User: The target is a Selenomonas protein containing an RNA polymerase sigma-70 region 4 domain: MTAKEYLRHIRDAESDLRSAEADYQRARDDVMNLKAIEYDKDKVSNSHIGDLSDAIAALEKYAERVNAKWDELIAMREEAKERIGEIADGRYREVLMRRYIWGESWEYIAVGMGYSFRQVTRLHGGALRAIAEKMS

The starting binder is a nanobody: QVQLQESGGGLVQPGGSLRLSCTASESIDDIVFMGWYRQISGKERELVARINIGFDIPDYSDSVKGRFTITRDNTKNTVYLQMNSLKRGDTAVYYCNAYEYSGGEYESIWGQGTQVTVSS

Computed backbone of the complex, before any changes:
């Protein structure tokens, strides 16, 4: 696994979390819609009662997944921050923290560090090599 | 930085109940999780219960499921832990925890802890 792939996993974990949150919200909407039908006493059936029970069970499963994805993201961020902190060069630490932990755009990083885009790109390449040595 | 004010705790007999509360000093909008960890003597701190503030999703350790309930009061920046059917093994110092997003970082903020003792 390359250093760039390792650091990209944090972004993948955040994306997975956002997907899990969206799934939870859709499941919650399903439960709310079925509950609205339940309060119309003339339309409630035995199959409707079973459907609501199934929807609630699914909602609980999605809720657990949201929290599990948070735990995964937290663990990955903490591990990455620890490895970045072991890098001797402060500029390498800063570019990696800004990009992969704080999620800043390359443009924002360049302005914040006082570098041109080309300088940031070169610094990033050096930073990736430095963190690769900490992964071994 | 948010500060946490804990209350509740004390001495109770097995089978008894206690209610803990934890109030944040400012808005909980940037808090991801708020809840309790506990430290049983001789062990590391462990999750008891937390609530995902953004989605209002509770999460419980297996050892307390069905006995403890975490809730929140949206208007008071406060979470509550209702602890029912307490067992001697629940004896611990309980710490309120808030996992907060601030300045591009996630941080845990801890309360000072409250003793819960289950003894006959």
């Amino acid at each position: 696994m390359t250093a760039k792939e390792y650091l990209r996993h944090i972004r993948d974990a955040e994306s997975d979390l956002r997907s899990a949150e969206a799934d939870y919200q859709r499941a919650r909407d399903d439960v709310m819609n079925l509950k609205a039908i339940e309060y119309d006493k003339d339309k409630v059936s035995n199959s409707h009662i079973g459907d609501l029970s199934d929807a609630i069970a699914a909602l609980e499963k999605y809720a657990e997944r949201v929290n599990a994805k948070w735990d995964e993201l937290i663990a990955m961020r903490e591990e990455a921050k620890e490895r970045i902190g072991e890098i001797a060069d402060g500029r390498y630490r800063e570019v990696l923290m800004r990009r992969y932990i704080w999620g800043e755009s390359w443009e924002y990083i360049a302005v914040g560090m006082g570098y041109s885009f080309r300088q940031v790109t070169r610094l990033h390449g050096g930073a990736l090599r430095a963190i690769a040595e900490k992964m071994s | 930085q948010v500060q946490l004010q804990e209350s509740g705790g004390g001495l109770v007999q097995p089978g008894g109940s206690l209610r803990l509360s934890c109030t944040a000093s400012e808005s909980i909008d940037d808090i991801v999780f708020m809840g309790w960890y506990r430290q049983i003597s001789g062990k590391e701190r462990e999750l008891v219960a937390r609530i995902n503030i953004g989605f209002d999703i509770p999460d419980y350790s297996d050892s307390v499921k069905g006995r403890f309930t975490i809730t929140r009061d949206n208007t008071k920046n406060t979470v509550y832990l209702q602890m029912n059917s307490l067992k001697r093994g629940d004896t611990a110092v309980y710490y309120c925890n808030a996992y907060e997003y601030s300045g591009g970082e996630y941080e845990s903020i801890w309360g000072q802890g409250t003793q819960v003792t289950v003894s006959s």

How does it sit?

Expert: It lies against a mostly helical surface. Numbering each chain sequentially, binder Val32 and Phe33 in CDR1 and Tyr106 in CDR3 gather around target Trp70. CDR2 reaches target Tyr24, Asn67 and Asp71, while CDR3 extends to target Lys81 and Trp102. All structures and outcomes here are predictions, with no binding measurements behind them.

User: With that as the reference, what about changing binder phenylalanine 33 to leucine and glutamate 100 to leucine?

Expert: Phe33 rests against target Asn67 and Trp70; Glu100 has no steady partner. The mutant comes out ahead and becomes the reference. Leu33 keeps the Trp70 contact, which binder Tyr99 joins, and target Asn67 trades its hydrogen bond with binder Asn52 for one with Pro58's backbone. Leu100 makes no lasting contact. The smaller Leu33 may let the loops settle, but neither edit is isolated.

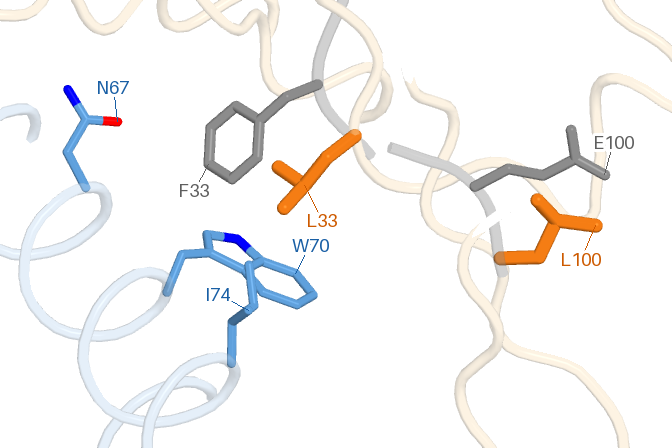
Phenylalanine 33 to leucine and glutamate 100 to leucine, old side chains gray and new orange, with target Asn67, Trp70 and Ile74 blue. Each close-up shows one of several predicted models, with close polar atoms joined by dashes; the description keeps to bonds found in a majority of the models.

User: And leucine 33 to lysine?

Expert: Leu33 touches target Trp70. This mutant scores far below the reference, with no reliable pose. Burying a charge beside that ring is probably costly.

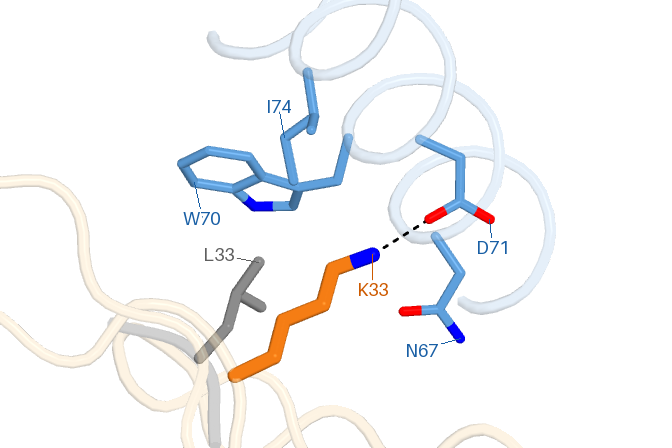
Leucine 33 to lysine, near target Trp70 and Asp71.

User: How about isoleucine 57 to tyrosine with tyrosine 106 to glutamine?

Expert: Ile57 nestles among target Tyr24, Ala63 and Val66. Tyr106 hydrogen-bonds to target Glu14 and Arg18 and lies against Trp70, Leu73 and Arg77. The pair comes out behind. Tyr57 keeps only Ala63 and Gln106 holds nothing steadily, so lost packing at either site could be responsible.

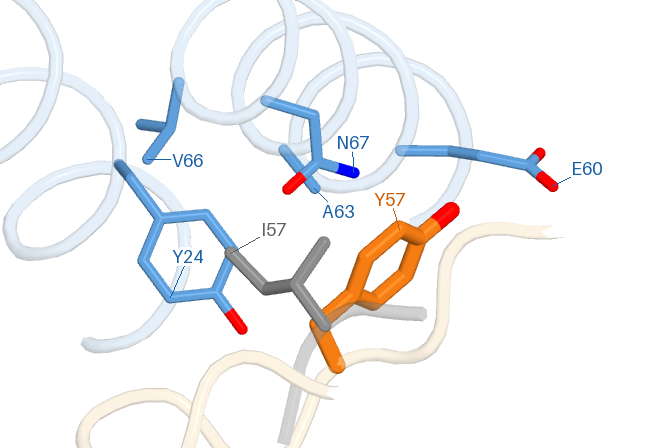
Isoleucine 57 to tyrosine, beside target Tyr24, Ala63 and Val66.

User: Arginine 50 to histidine and asparagine 52 to arginine?

Expert: Arg50 forms a salt bridge with target Asp71, while Asn52 grazes target Glu21, Val66 and Trp70. The mutant falls far behind and cannot be placed with confidence. Mostly neutral histidine may forfeit the bridge, or Arg52 may crowd the interface.

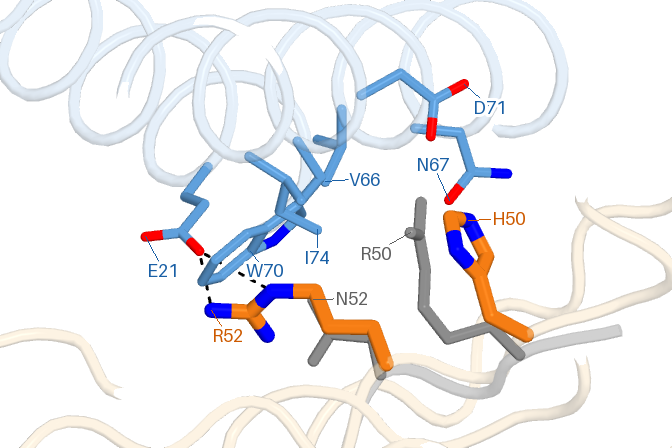
Arginine 50 to histidine and asparagine 52 to arginine, near target Glu21, Trp70 and Asp71.

User: What does leucine 33 to asparagine do?

Expert: It replaces the side chain against target Trp70, and scores far below the reference. No dependable pose emerges. Asparagine is about leucine's size, which points to polarity as the problem.

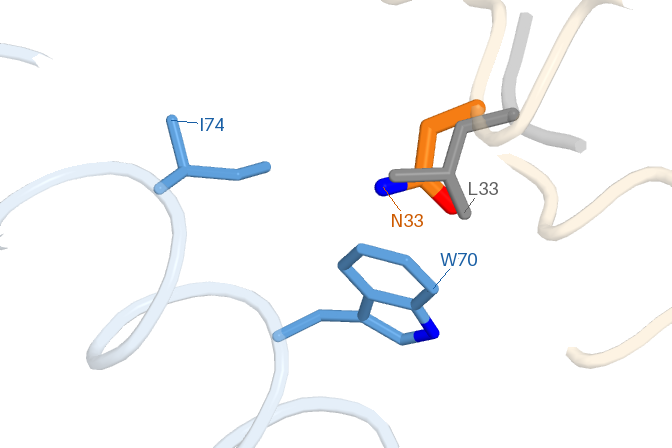
Leucine 33 to asparagine, with target Trp70 and Ile74.

User: Arginine 50 to serine with aspartate 59 to leucine?

Expert: Arg50 pairs with target Asp71; Asp59 touches target Asn67 and sits near Asp71's like charge. The result is about level, so the reference stays. The pose changes, however: Leu59 meets target Arg129 and Ala130, and Ser50 brushes Arg129. This says little about whether the original site can spare the bridge.

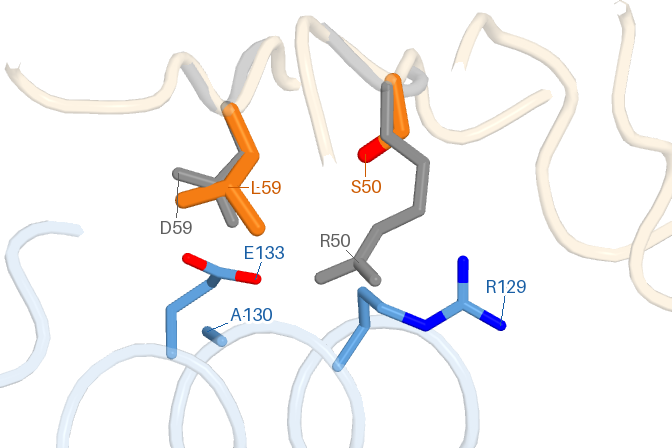
Arginine 50 to serine and aspartate 59 to leucine, near target Arg129 and Ala130, with the reference laid onto the mutant's pose.

User: And leucine 33 to glutamine?

Expert: Leu33 offers target Trp70 a nonpolar surface. Glutamine comes out far behind, its placement uncertain. Together with lysine and asparagine, this suggests that the spot needs hydrophobic packing.

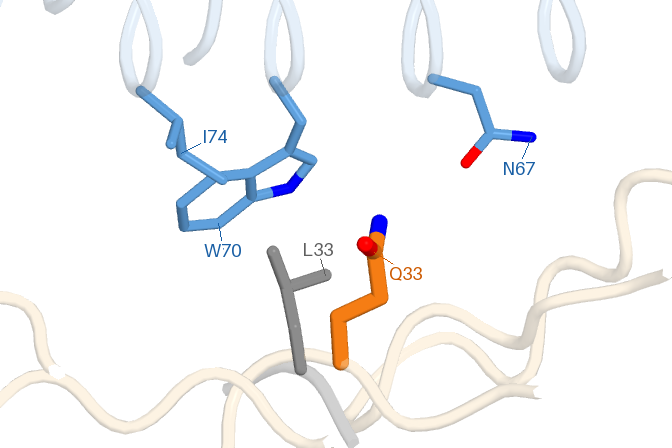
Leucine 33 to glutamine, beside target Asn67, Trp70 and Ile74.

User: What about phenylalanine 55 to isoleucine and tyrosine 106 to alanine?

Expert: Phe55 leans on target Glu21 and Tyr24, and Tyr106 spans from target Glu14 to Arg77. The prediction puts this mutant far behind. Ile55 retains only Tyr24, and Ala106 scarcely reaches the target. Binder Tyr101 picks up target Glu14 and Trp70, apparently without making up for the missing rings.

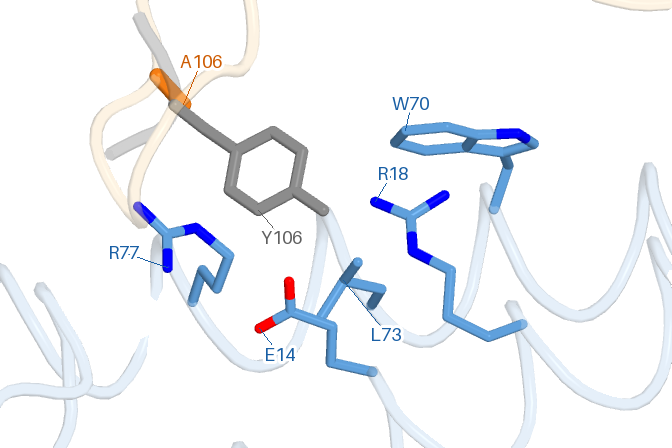
Tyrosine 106 to alanine, among target Glu14, Arg18, Trp70 and Arg77.

User: Glutamate 105 to aspartate?

Expert: In the reference, Glu105 touches and hydrogen-bonds to target Trp102. The mutant scores above it and takes its place. Asp105 keeps those contacts and adds salt bridges to target Arg77 and Lys81. The shorter chain seems to position the same charge better between them.

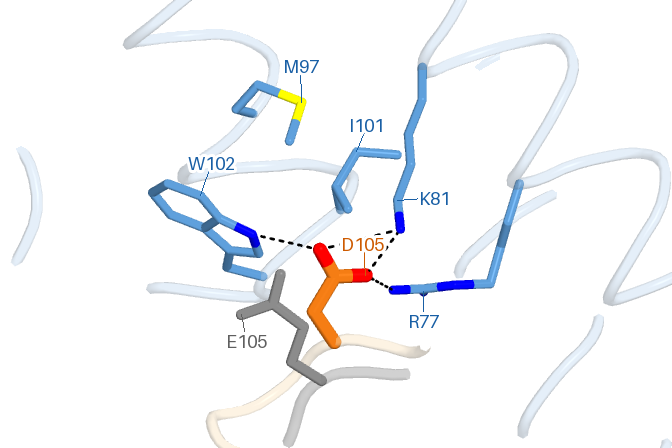
Glutamate 105 to aspartate, with target Arg77, Lys81 and Trp102.

User: How does leucine 33 to tyrosine fare with tyrosine 106 to glutamine?

Expert: Both old residues touch target Trp70, and Tyr106 also bonds to target Glu14 and Arg18. The pair scores far below the reference. Tyr33 contacts target Asn67, Trp70 and Ile74, and Gln106 hydrogen-bonds to target Arg77 and Ile74's backbone. Yet binder positions 99 and 106 both lose Trp70, which may outweigh the new bonds.

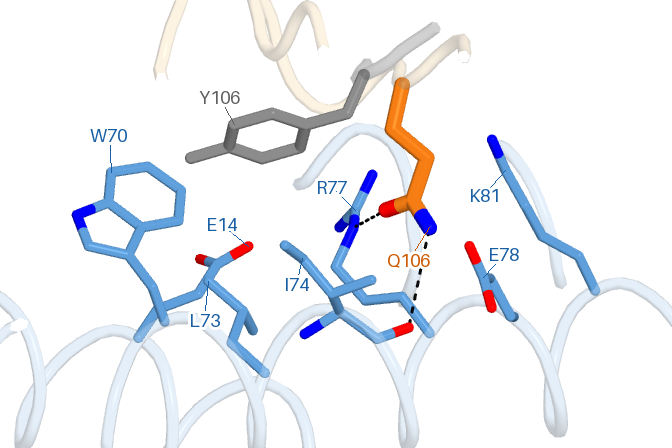
Tyrosine 106 to glutamine, near target Trp70, Ile74 and Arg77.

User: Isoleucine 57 to leucine and tyrosine 106 to lysine?

Expert: Ile57 meets target Tyr24, Ala63 and Val66, while Tyr106's ring covers target Trp70, Leu73 and Arg77. This one comes out behind. Leu57 keeps the same partners. Lys106 bridges to target Glu14 but leaves Trp70 and Leu73 and brings positive charge near Arg77, making it the likelier cause.

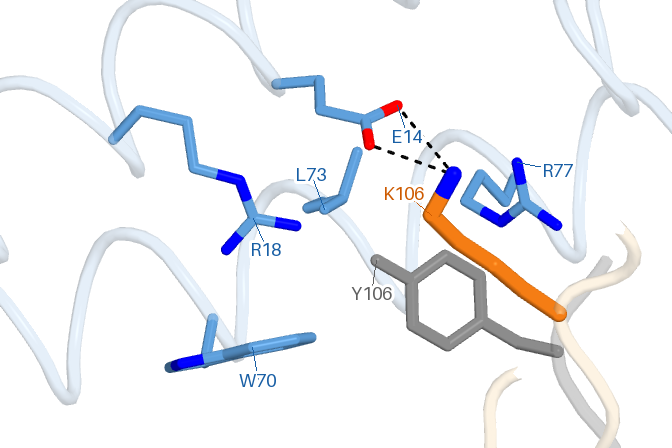
Tyrosine 106 to lysine, among target Glu14, Trp70 and Arg77.

User: What about valine 32 to aspartate and glycine 104 to histidine?

Expert: Val32 rests on target Trp70, and Gly104 only skims target Arg77, Ile101 and Trp102. The mutant comes out ahead and is the new reference. Asp32 still touches Trp70, and His104 lies against Trp102, although hydrogen bonds from binder Asp105 to Trp102 and from binder Tyr106's backbone to target Lys81 disappear. The added ring contact may help, but the edits' effects cannot be separated.

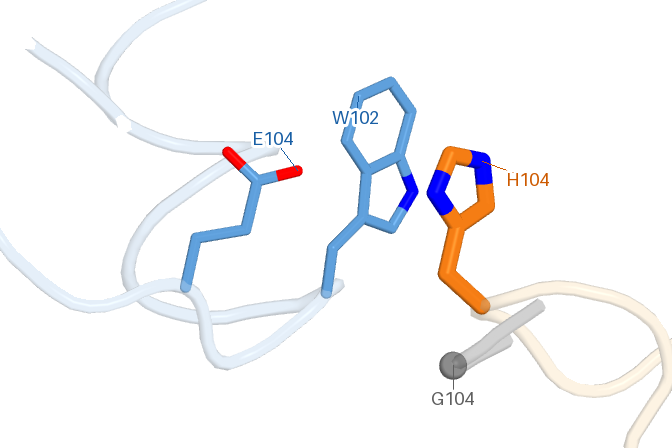
Glycine 104 to histidine, beside target Trp102 and Glu104.

User: Aspartate 32 to isoleucine with aspartate 105 to glutamate?

Expert: Asp32 contacts target Trp70, and Asp105 bridges target Arg77 and Lys81. Together the edits score below the reference. Ile32 keeps Trp70; Glu105 gains a hydrogen bond to target Trp102 but loses the Arg77 bridge, consistent with the earlier preference for aspartate.

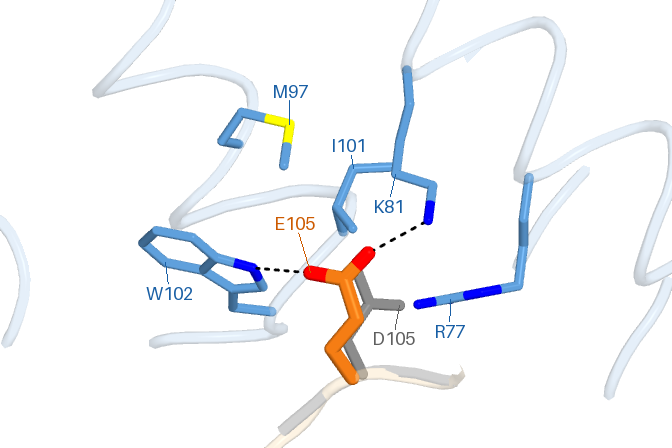
Aspartate 105 to glutamate, with target Arg77, Lys81 and Trp102.

User: Arginine 50 to glutamate and tyrosine 99 to threonine?

Expert: Arg50 pairs with target Asp71, and Tyr99 lies across target Trp70 and Ile74. The mutant lands far behind, without a trustworthy pose. Repulsion from Asp71 and the loss of a ring are both plausible reasons.

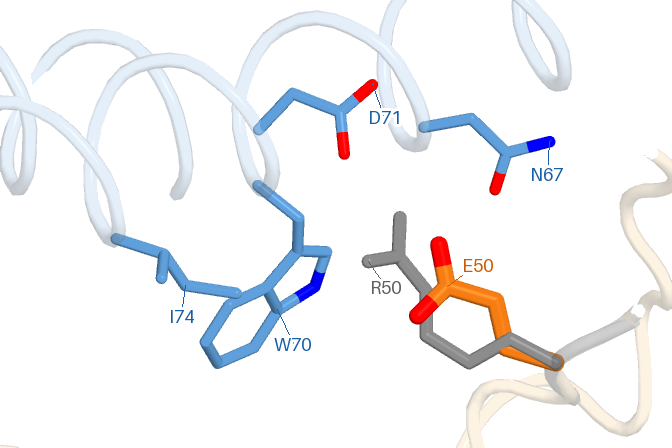
Arginine 50 to glutamate, laid onto the reference pose near target Trp70 and Asp71.

User: And tyrosine 99 to isoleucine with tyrosine 106 to glutamate?

Expert: Both rings touch target Trp70, with Tyr106 also bonding to target Glu14 and Arg18. Replacing them scores far below the reference. Ile99 holds only target Ile74, and Glu106 forms salt bridges with target Arg77 and Lys81. Binder Tyr101 moves against Trp70, but the new contacts seem a poor substitute for the two tyrosines.

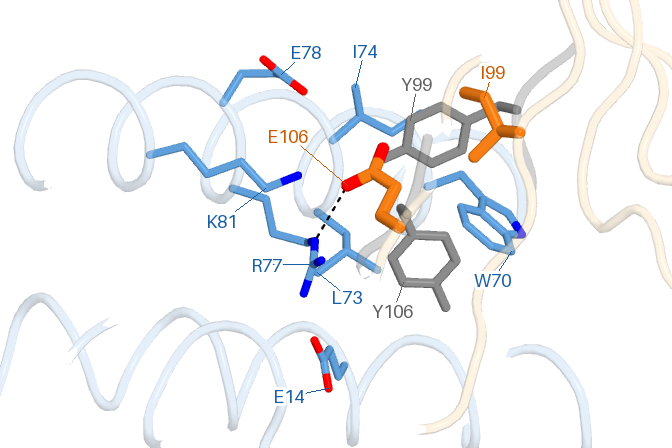
Tyrosine 99 to isoleucine and tyrosine 106 to glutamate, near target Trp70, Ile74, Arg77 and Lys81.

User: Leucine 33 to tyrosine and tyrosine 99 to glycine?

Expert: Both old side chains meet target Trp70, and Tyr99 also reaches target Ile74. The mutant comes out behind. Tyr33 keeps Trp70 and hydrogen-bonds to target Asn67, but Gly99 has no stable contact. Binder Pro58 loses its bond to Asn67, and binder Asp105 its bridge to target Arg77, suggesting that the disturbance spreads.

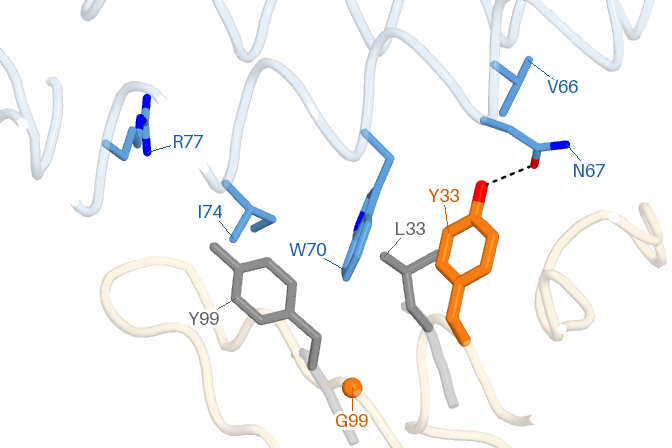
Leucine 33 to tyrosine and tyrosine 99 to glycine, with target Asn67, Trp70 and Ile74.

User: Phenylalanine 55 to leucine?

Expert: Phe55 sits against target Glu21 and Tyr24. The prediction is essentially unchanged, so the reference keeps phenylalanine. Leu55 holds both partners and adds target Gln25, so a ring appears unnecessary here.

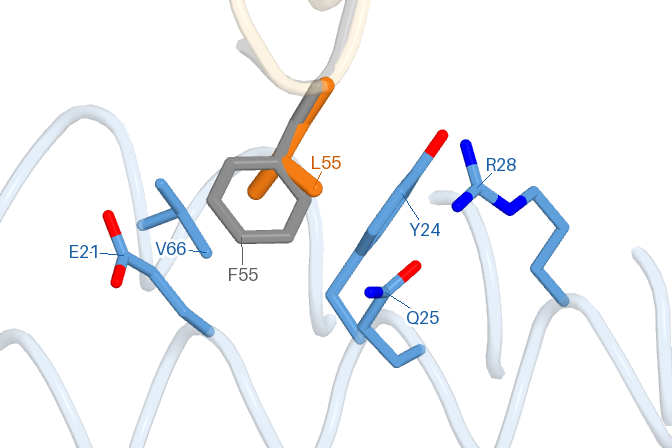
Phenylalanine 55 to leucine, beside target Glu21, Tyr24 and Gln25.

User: Which design is best overall?

Expert: The one carrying Asp32, Leu33, Leu100, His104 and Asp105. It scores far above the start, with a confidently predicted interface: QVQLQESGGGLVQPGGSLRLSCTASESIDDIDLMGWYRQISGKERELVARINIGFDIPDYSDSVKGRFTITRDNTKNTVYLQMNSLKRGDTAVYYCNAYLYSGHDYESIWGQGTQVTVSS

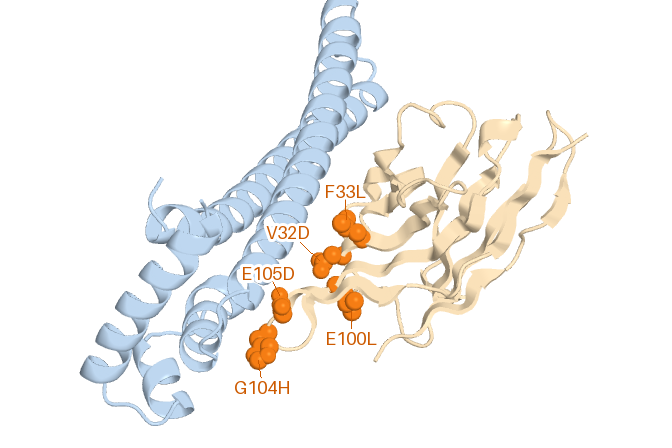
The final complex, target pale blue and binder pale orange, with side chains that differ from the start as orange spheres.

User: What does this target want from a binder?

Expert: The predictions favor hydrophobic cover for target Trp70 from binder Leu33, Tyr99 and Tyr106, with Tyr106 also hydrogen-bonding to target Glu14 and Arg18. They favor a short acid at binder position 105, between target Arg77 and Lys81. The best design also sets binder Arg50 against target Asp71, binder His104 against target Trp102, and nonpolar side chains at 55 and 57 around target Tyr24.

They disfavor lysine or an amide at binder position 33. Every mutant replacing Tyr99 or Tyr106 falls behind, and every one replacing Arg50 loses or changes the pose, though all of these carry a second edit. Above all, the predictions argue against trading packing around target Trp70 for extra salt bridges or hydrogen bonds.